Interviewer: The target is an endonuclease/exonuclease/phosphatase domain-containing protein from Pleocyemata, possibly just one domain of it.

Its sequence is: MVRPERPSHTLKIISANVRGLRTNIGDLTHNCVLRHSADVVVVTETWLNNEVEPTFGKIRGYTQWNRRDRPERTGGGVAVCFKEEVQAQHLDVVPPPHM

The starting minibinder, with 74 residues, is: SSERMIRRLPKSKLRDVLRELNELLRVADLGEMVAKLRAYLEKRLGRPVGPILIIRITDREDGIEIEIEVEYAN

Predicted complex (target, then binder):
């Protein structure tokens, strides 16, 4: 008898140190997020500041980036987005601020 | 090339991972946590890792199973 079976649910998280999201958003979107069908995308070293609009880099089928910029430092910054169906199915996950 | 590492965490659930991620983003500690994870992986693997980590988290009856796929920098 195999171990008890239950339907498994696998969440795919992509973590990417992009070193400049403005210059690398196209490559990130195409070659990383969409290629792997990521459920959650975590990027670091975004190098964004408050002059960059909140909708920048929006990926079709994903939530708006939830950002934490570090304008007082050289470098840094982090952002997270979720595939839309992942957010809709998890009541405990805080929705992105675009709502 | 790439390498895969697997770890099990008993008593954890997938929704707890999602909740924790959002909370860490609020306190601006997520960047440091990711940097520590990358440093840990480099120490364990004995070589620099590339910019991309693919993390697969599977909900199991007695906890979660975490698989981390790492590409090397060189």

How does it sit?

Designer: Its second strand pairs with the target's backbone along His9 to Asn17, while its helices lie against target residues including Leu11, Val42 and Val80. All structures and binding effects here are computed, not measured, and may be mistaken.

Interviewer: Round one changes the binder's leucine 25 to aspartate, glutamate 32 to glutamine, threonine 58 to tyrosine and glutamate 61 to tyrosine. Leu25 touches target Arg68 and Val80, Thr58 hydrogen-bonds to Thr10, and the glutamates contribute little contact. What's the verdict?

Designer: Neutral. Predicted binding is about unchanged, so we keep the start. Asp25 and Tyr58 only graze the target, but new contacts elsewhere may compensate.

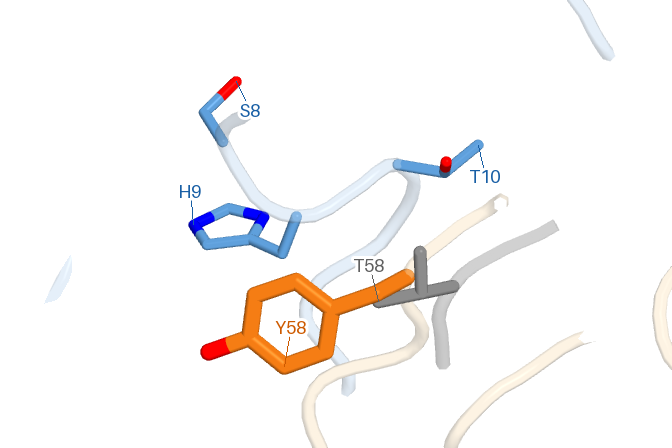
Threonine 58 to tyrosine near target His9 and Thr10, with the old side chain gray, the new orange and target residues blue. In every panel, a dashed line is a polar contact in that particular model; the text counts only contacts that most of the models share.

Interviewer: Next come leucine 25 to methionine, alanine 28 to glycine, aspartate 29 to arginine and valine 49 to isoleucine. Of these, only Leu25 has steady target contacts. Does complementarity improve?

Designer: Yes, predicted binding improves, making this the best design so far. The binder shifts, Met25 meets target Phe82 and Val93, and Gly28's backbone hydrogen-bonds to Arg68. No single replacement can take the credit.

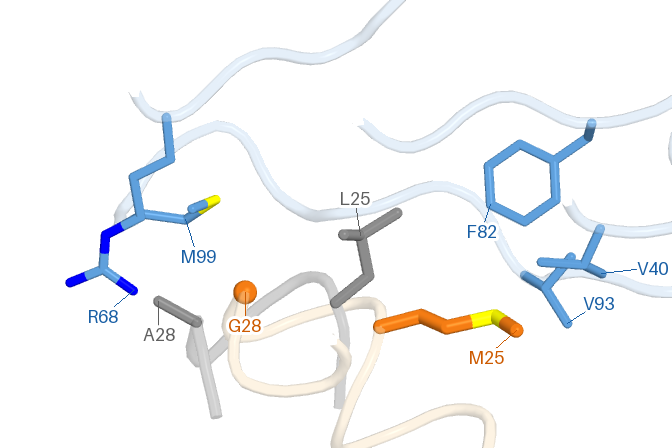
Leucine 25 to methionine and alanine 28 to glycine, with target Arg68, Phe82 and Val93.

Interviewer: From that design, tell me what methionine 25 to threonine does to affinity, given those Phe82 and Val93 contacts.

Designer: Lowers it, in the prediction. Thr25 just brushes Phe82, and is probably too short for that hydrophobic patch in this pose.

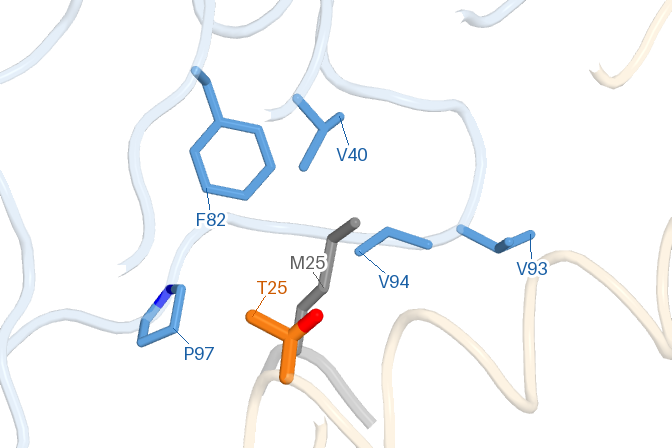
Methionine 25 to threonine near target Phe82 and Val93.

Interviewer: Binder Arg38 lightly contacts target Ser15 and Asn17. How would arginine 38 to glutamine change the interaction?

Designer: It would be expected to weaken it. Gln38 makes no lasting contact, and binder Ile52 loses target Ala16. Arginine's reach may help steady this end of the paired strands.

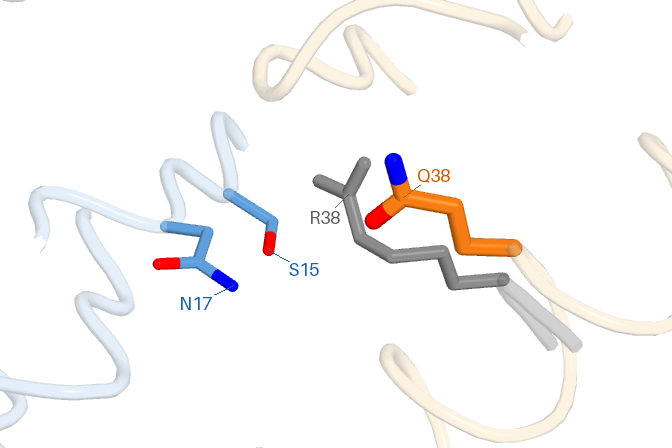
Arginine 38 to glutamine near target Ser15 and Asn17.

Interviewer: Take isoleucine 55 to glutamine, isoleucine 57 to methionine, threonine 58 to aspartate and glutamate 61 to tyrosine. The first three hydrogen-bond to target Ile13, Leu11 and Thr10 respectively; Glu61 is free. Claim: this variant and the best design so far bind about equally. True or false?

Designer: False; it is predicted to bind far worse, with no reliable placement on the target. Changing three strand residues may disrupt the pairing, though their effects can't be separated.

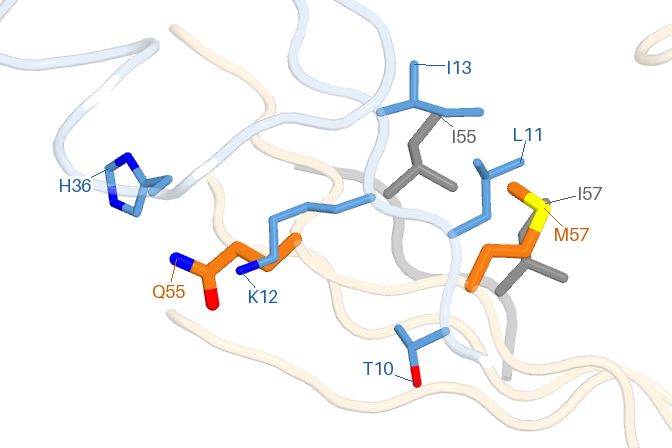
Isoleucine 55 to glutamine and isoleucine 57 to methionine, with target Leu11 and Ile13.

Interviewer: What's the verdict on isoleucine 55 to aspartate alone, at that backbone bond to target Ile13?

Designer: Very unfavourable: predicted binding is much weaker and the pose uncertain. Aspartate has the same backbone groups, but it forms strands poorly and would put charge beside a hydrophobic residue.

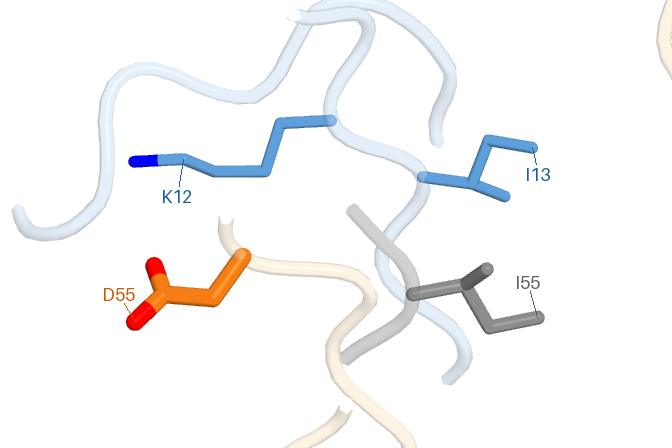
Isoleucine 55 to aspartate beside target Lys12 and Ile13.

Interviewer: Binder Pro51, in a loop, rests against target Asn17 and shares a backbone hydrogen bond with it. Does proline 51 to arginine improve complementarity?

Designer: No, modelled binding worsens sharply. Arg51 loses Asn17 and only skims Ser15, Asp27 and Cys32, while binder Ile52 and Ile54 also lose contacts. Proline's rigid ring probably positions the start of the strand.

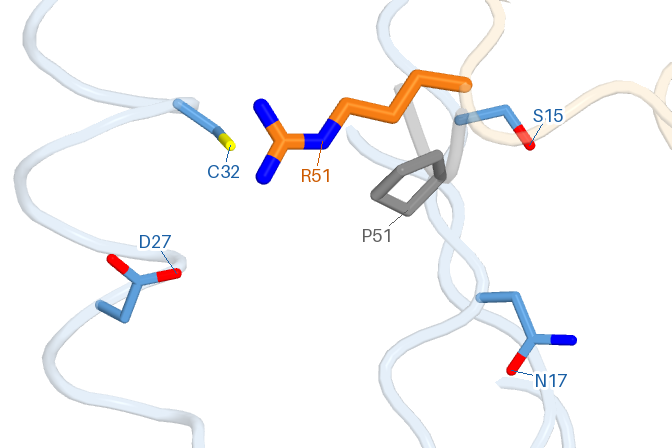
Proline 51 to arginine, with target Ser15, Asn17, Asp27 and Cys32.

Interviewer: Tell me what glycine 28 to alanine does to affinity. That restores the original residue where the backbone now bonds to target Arg68.

Designer: Lowers it greatly, by prediction, leaving no dependable pose. The loop may now need a bend that glycine adopts easily. This suggests Gly28 matters to round two's gain.

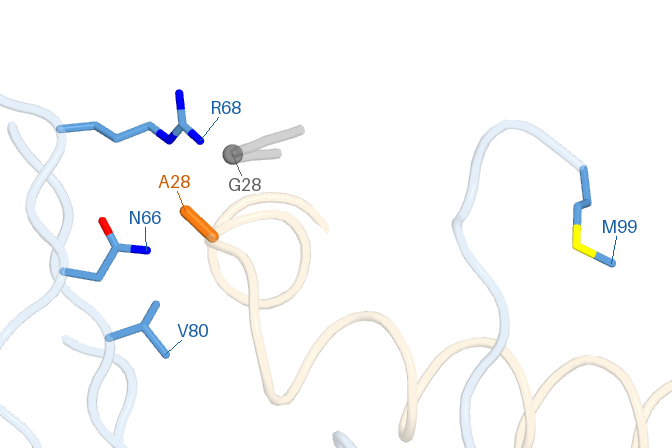
Glycine 28 to alanine near target Asn66 and Arg68.

Interviewer: How would another reversion, methionine 25 to leucine, change the interaction at target Phe82 and Val93?

Designer: It likely wouldn't change predicted binding, so Met25 stays. Leu25 keeps Phe82 and touches Leu91 in place of Val93. Either sizeable hydrophobic side chain seems to serve.

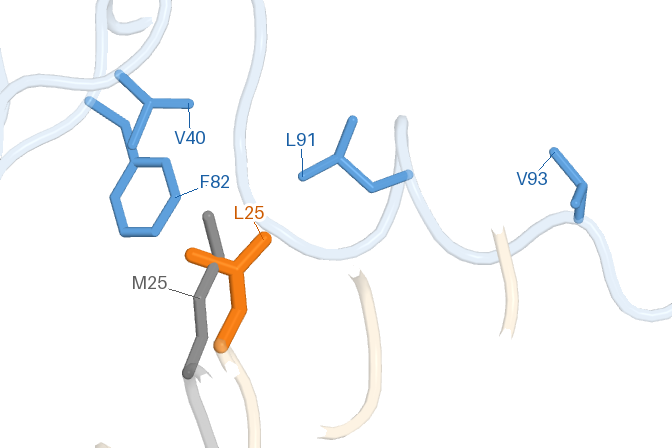
Methionine 25 to leucine near target Phe82, Leu91 and Val93.

Interviewer: Binder Ile54 lies against target Lys12, Ile14 and His36. Claim: with isoleucine 54 to aspartate, binding stays about equal. True or false?

Designer: False; the variant is predicted to bind much worse. Asp54 forms a salt bridge with Lys12 but loses His36. The charge pair apparently can't repay the loss of a hydrophobic, strand-favouring side chain.

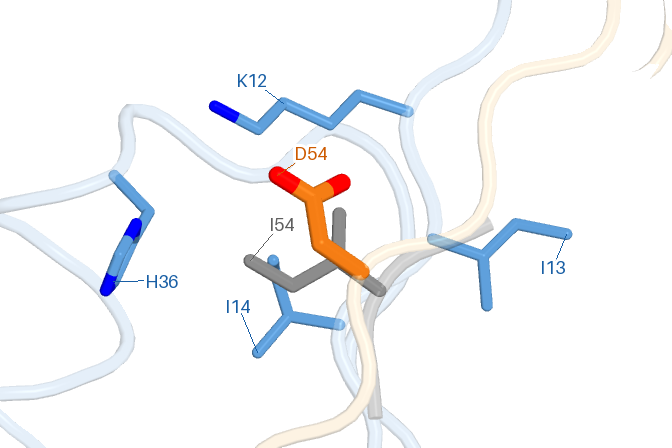
Isoleucine 54 to aspartate, with target Lys12, Ile14 and His36.

Interviewer: What's the verdict on isoleucine 57 to glutamine, where the binder's backbone pairs with target Leu11?

Designer: Strongly unfavourable for predicted binding, and no trustworthy complex emerges. A polar amide probably sits badly near the target's Leu11 and Ile13.

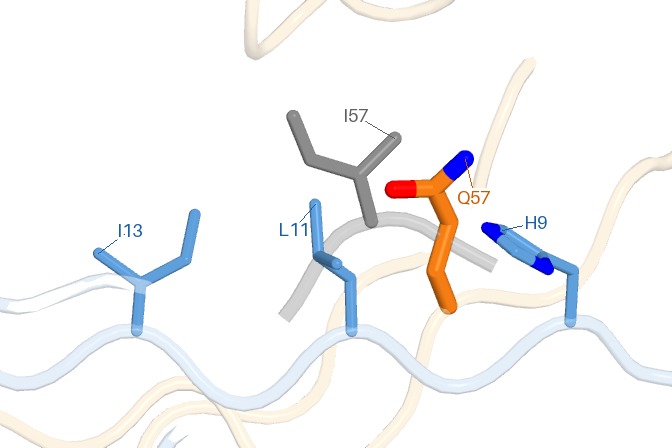
Isoleucine 57 to glutamine near target His9, Leu11 and Ile13.

Interviewer: Leu21, in the binder's first helix, contacts target Ile13. Does leucine 21 to isoleucine improve complementarity?

Designer: Yes, computed binding improves, and this becomes the best design so far. Ile21 itself only grazes Ile13, Val40 and Val80, but the binder shifts. Its Leu14 and Leu18 regain target Leu11, and its Arg15 hydrogen-bonds to His90's backbone, although Met25 leaves Phe82. The different branching may seat the whole helix better.

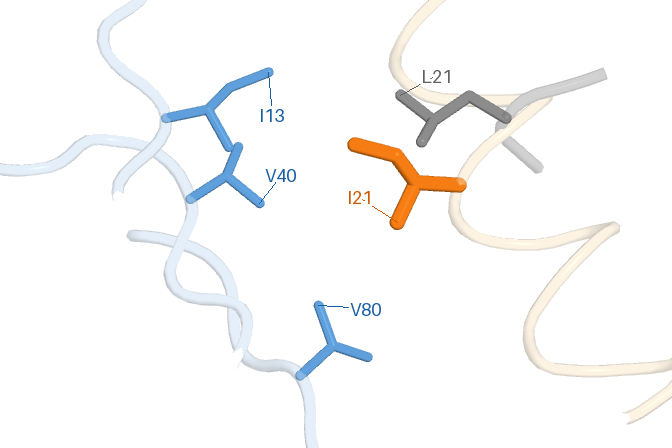
Leucine 21 to isoleucine, with target Ile13, Val40 and Val80.

Interviewer: In that design, binder Gly28 has only faint contact with target Arg68. Tell me what glycine 28 to lysine does to affinity.

Designer: Lowers it steeply, according to the prediction. Lys28 is just as marginal against Arg68, but the pose moves and those Leu11 and His90 contacts disappear. As with alanine, adding a side chain may distort the loop.

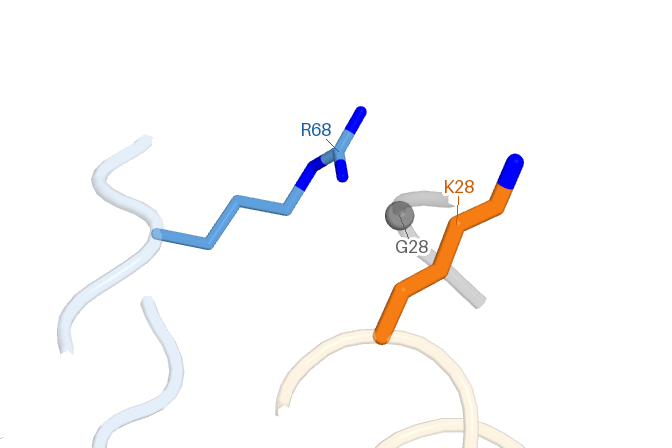
Glycine 28 to lysine beside target Arg68.

Interviewer: Consider leucine 14 to glycine, arginine 19 to phenylalanine, valine 34 to glutamine and isoleucine 54 to asparagine. Leu14 contacts target His9 and Leu11, Arg19 brushes Leu91 and Pro95, Val34 meets Thr44, and Ile54 meets Lys12 and His36. How would the interaction change?

Designer: It would be expected to weaken severely, with no convincing bound arrangement. Three hydrophobic contact residues go at once, a plausible cause, though none can be singled out.

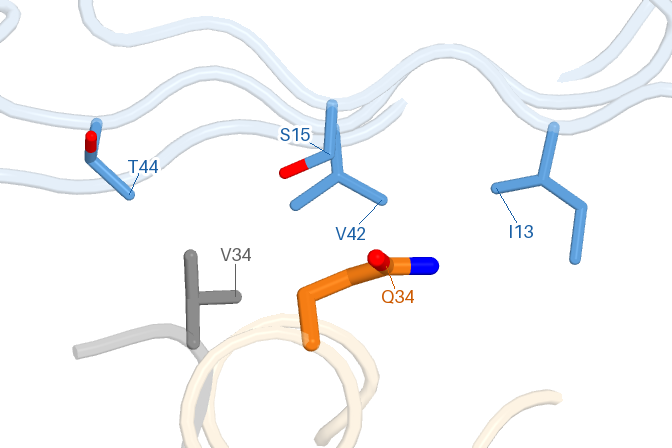
Valine 34 to glutamine near target Val42 and Thr44.

Interviewer: Binder Ile55 now touches target Ile13 as well as bonding to its backbone. Claim: isoleucine 55 to valine leaves binding about equal. True or false?

Designer: True, about equal as predicted, so Ile55 stays. Val55 gives up the side-chain contact but keeps the backbone bond. Unlike aspartate, valine is nonpolar and branched near the backbone, which probably preserves the strand.

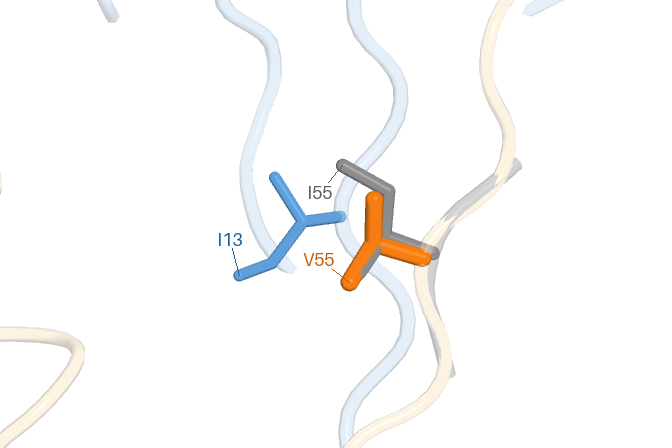
Isoleucine 55 to valine beside target Ile13.

Interviewer: What's the verdict on proline 51 to glycine, where the binder still rests on and bonds to target Asn17?

Designer: Unfavourable, with far weaker predicted binding. Gly51 loses the bond and only skims Ser15, Ala16 and Asn17. The binder shifts, gaining some contacts but dropping the helix's hold on Leu11 and His90. Since a long replacement and a tiny one both fare badly, proline's rigidity looks important.

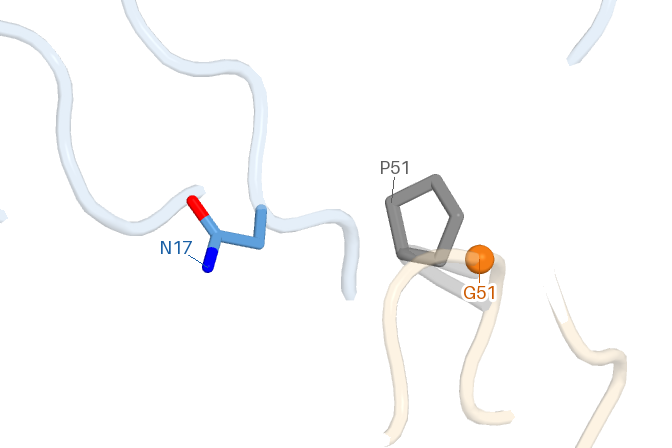
Proline 51 to glycine beside target Asn17.

Interviewer: Which design is best overall?

Designer: The one from round twelve, carrying Ile21, Met25, Gly28, Arg29 and Ile49. It is predicted to bind far better than the start, with a confidently modelled interface.

Its sequence is: SSERMIRRLPKSKLRDVLREINELMRVGRLGEMVAKLRAYLEKRLGRPIGPILIIRITDREDGIEIEIEVEYAN

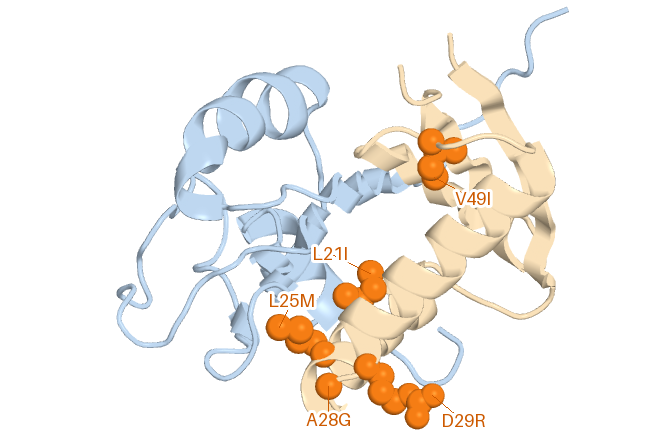
The final complex, with the target pale blue, the binder pale orange and side chains that differ from the start as orange spheres.

Interviewer: What does this target want from a binder?

Designer: The predictions favour a strand paired along the target's His9 to Asn17, with proline at binder position 51 leading into it. They favour branched hydrophobic residues along that strand: isoleucine at 54 and 57, and isoleucine or valine at 55.

On the binder's helical side, they favour isoleucine at 21, methionine or leucine at 25, glycine in the loop at 28 and arginine at 38. Binder Leu14, Leu18, Leu30 and Val34 supply further hydrophobic contact, though none is tested alone. Avoid polar or charged replacements at 54, 55 and 57, even for a salt bridge, and avoid giving up Gly28 or Pro51, which appear to set the backbone's shape.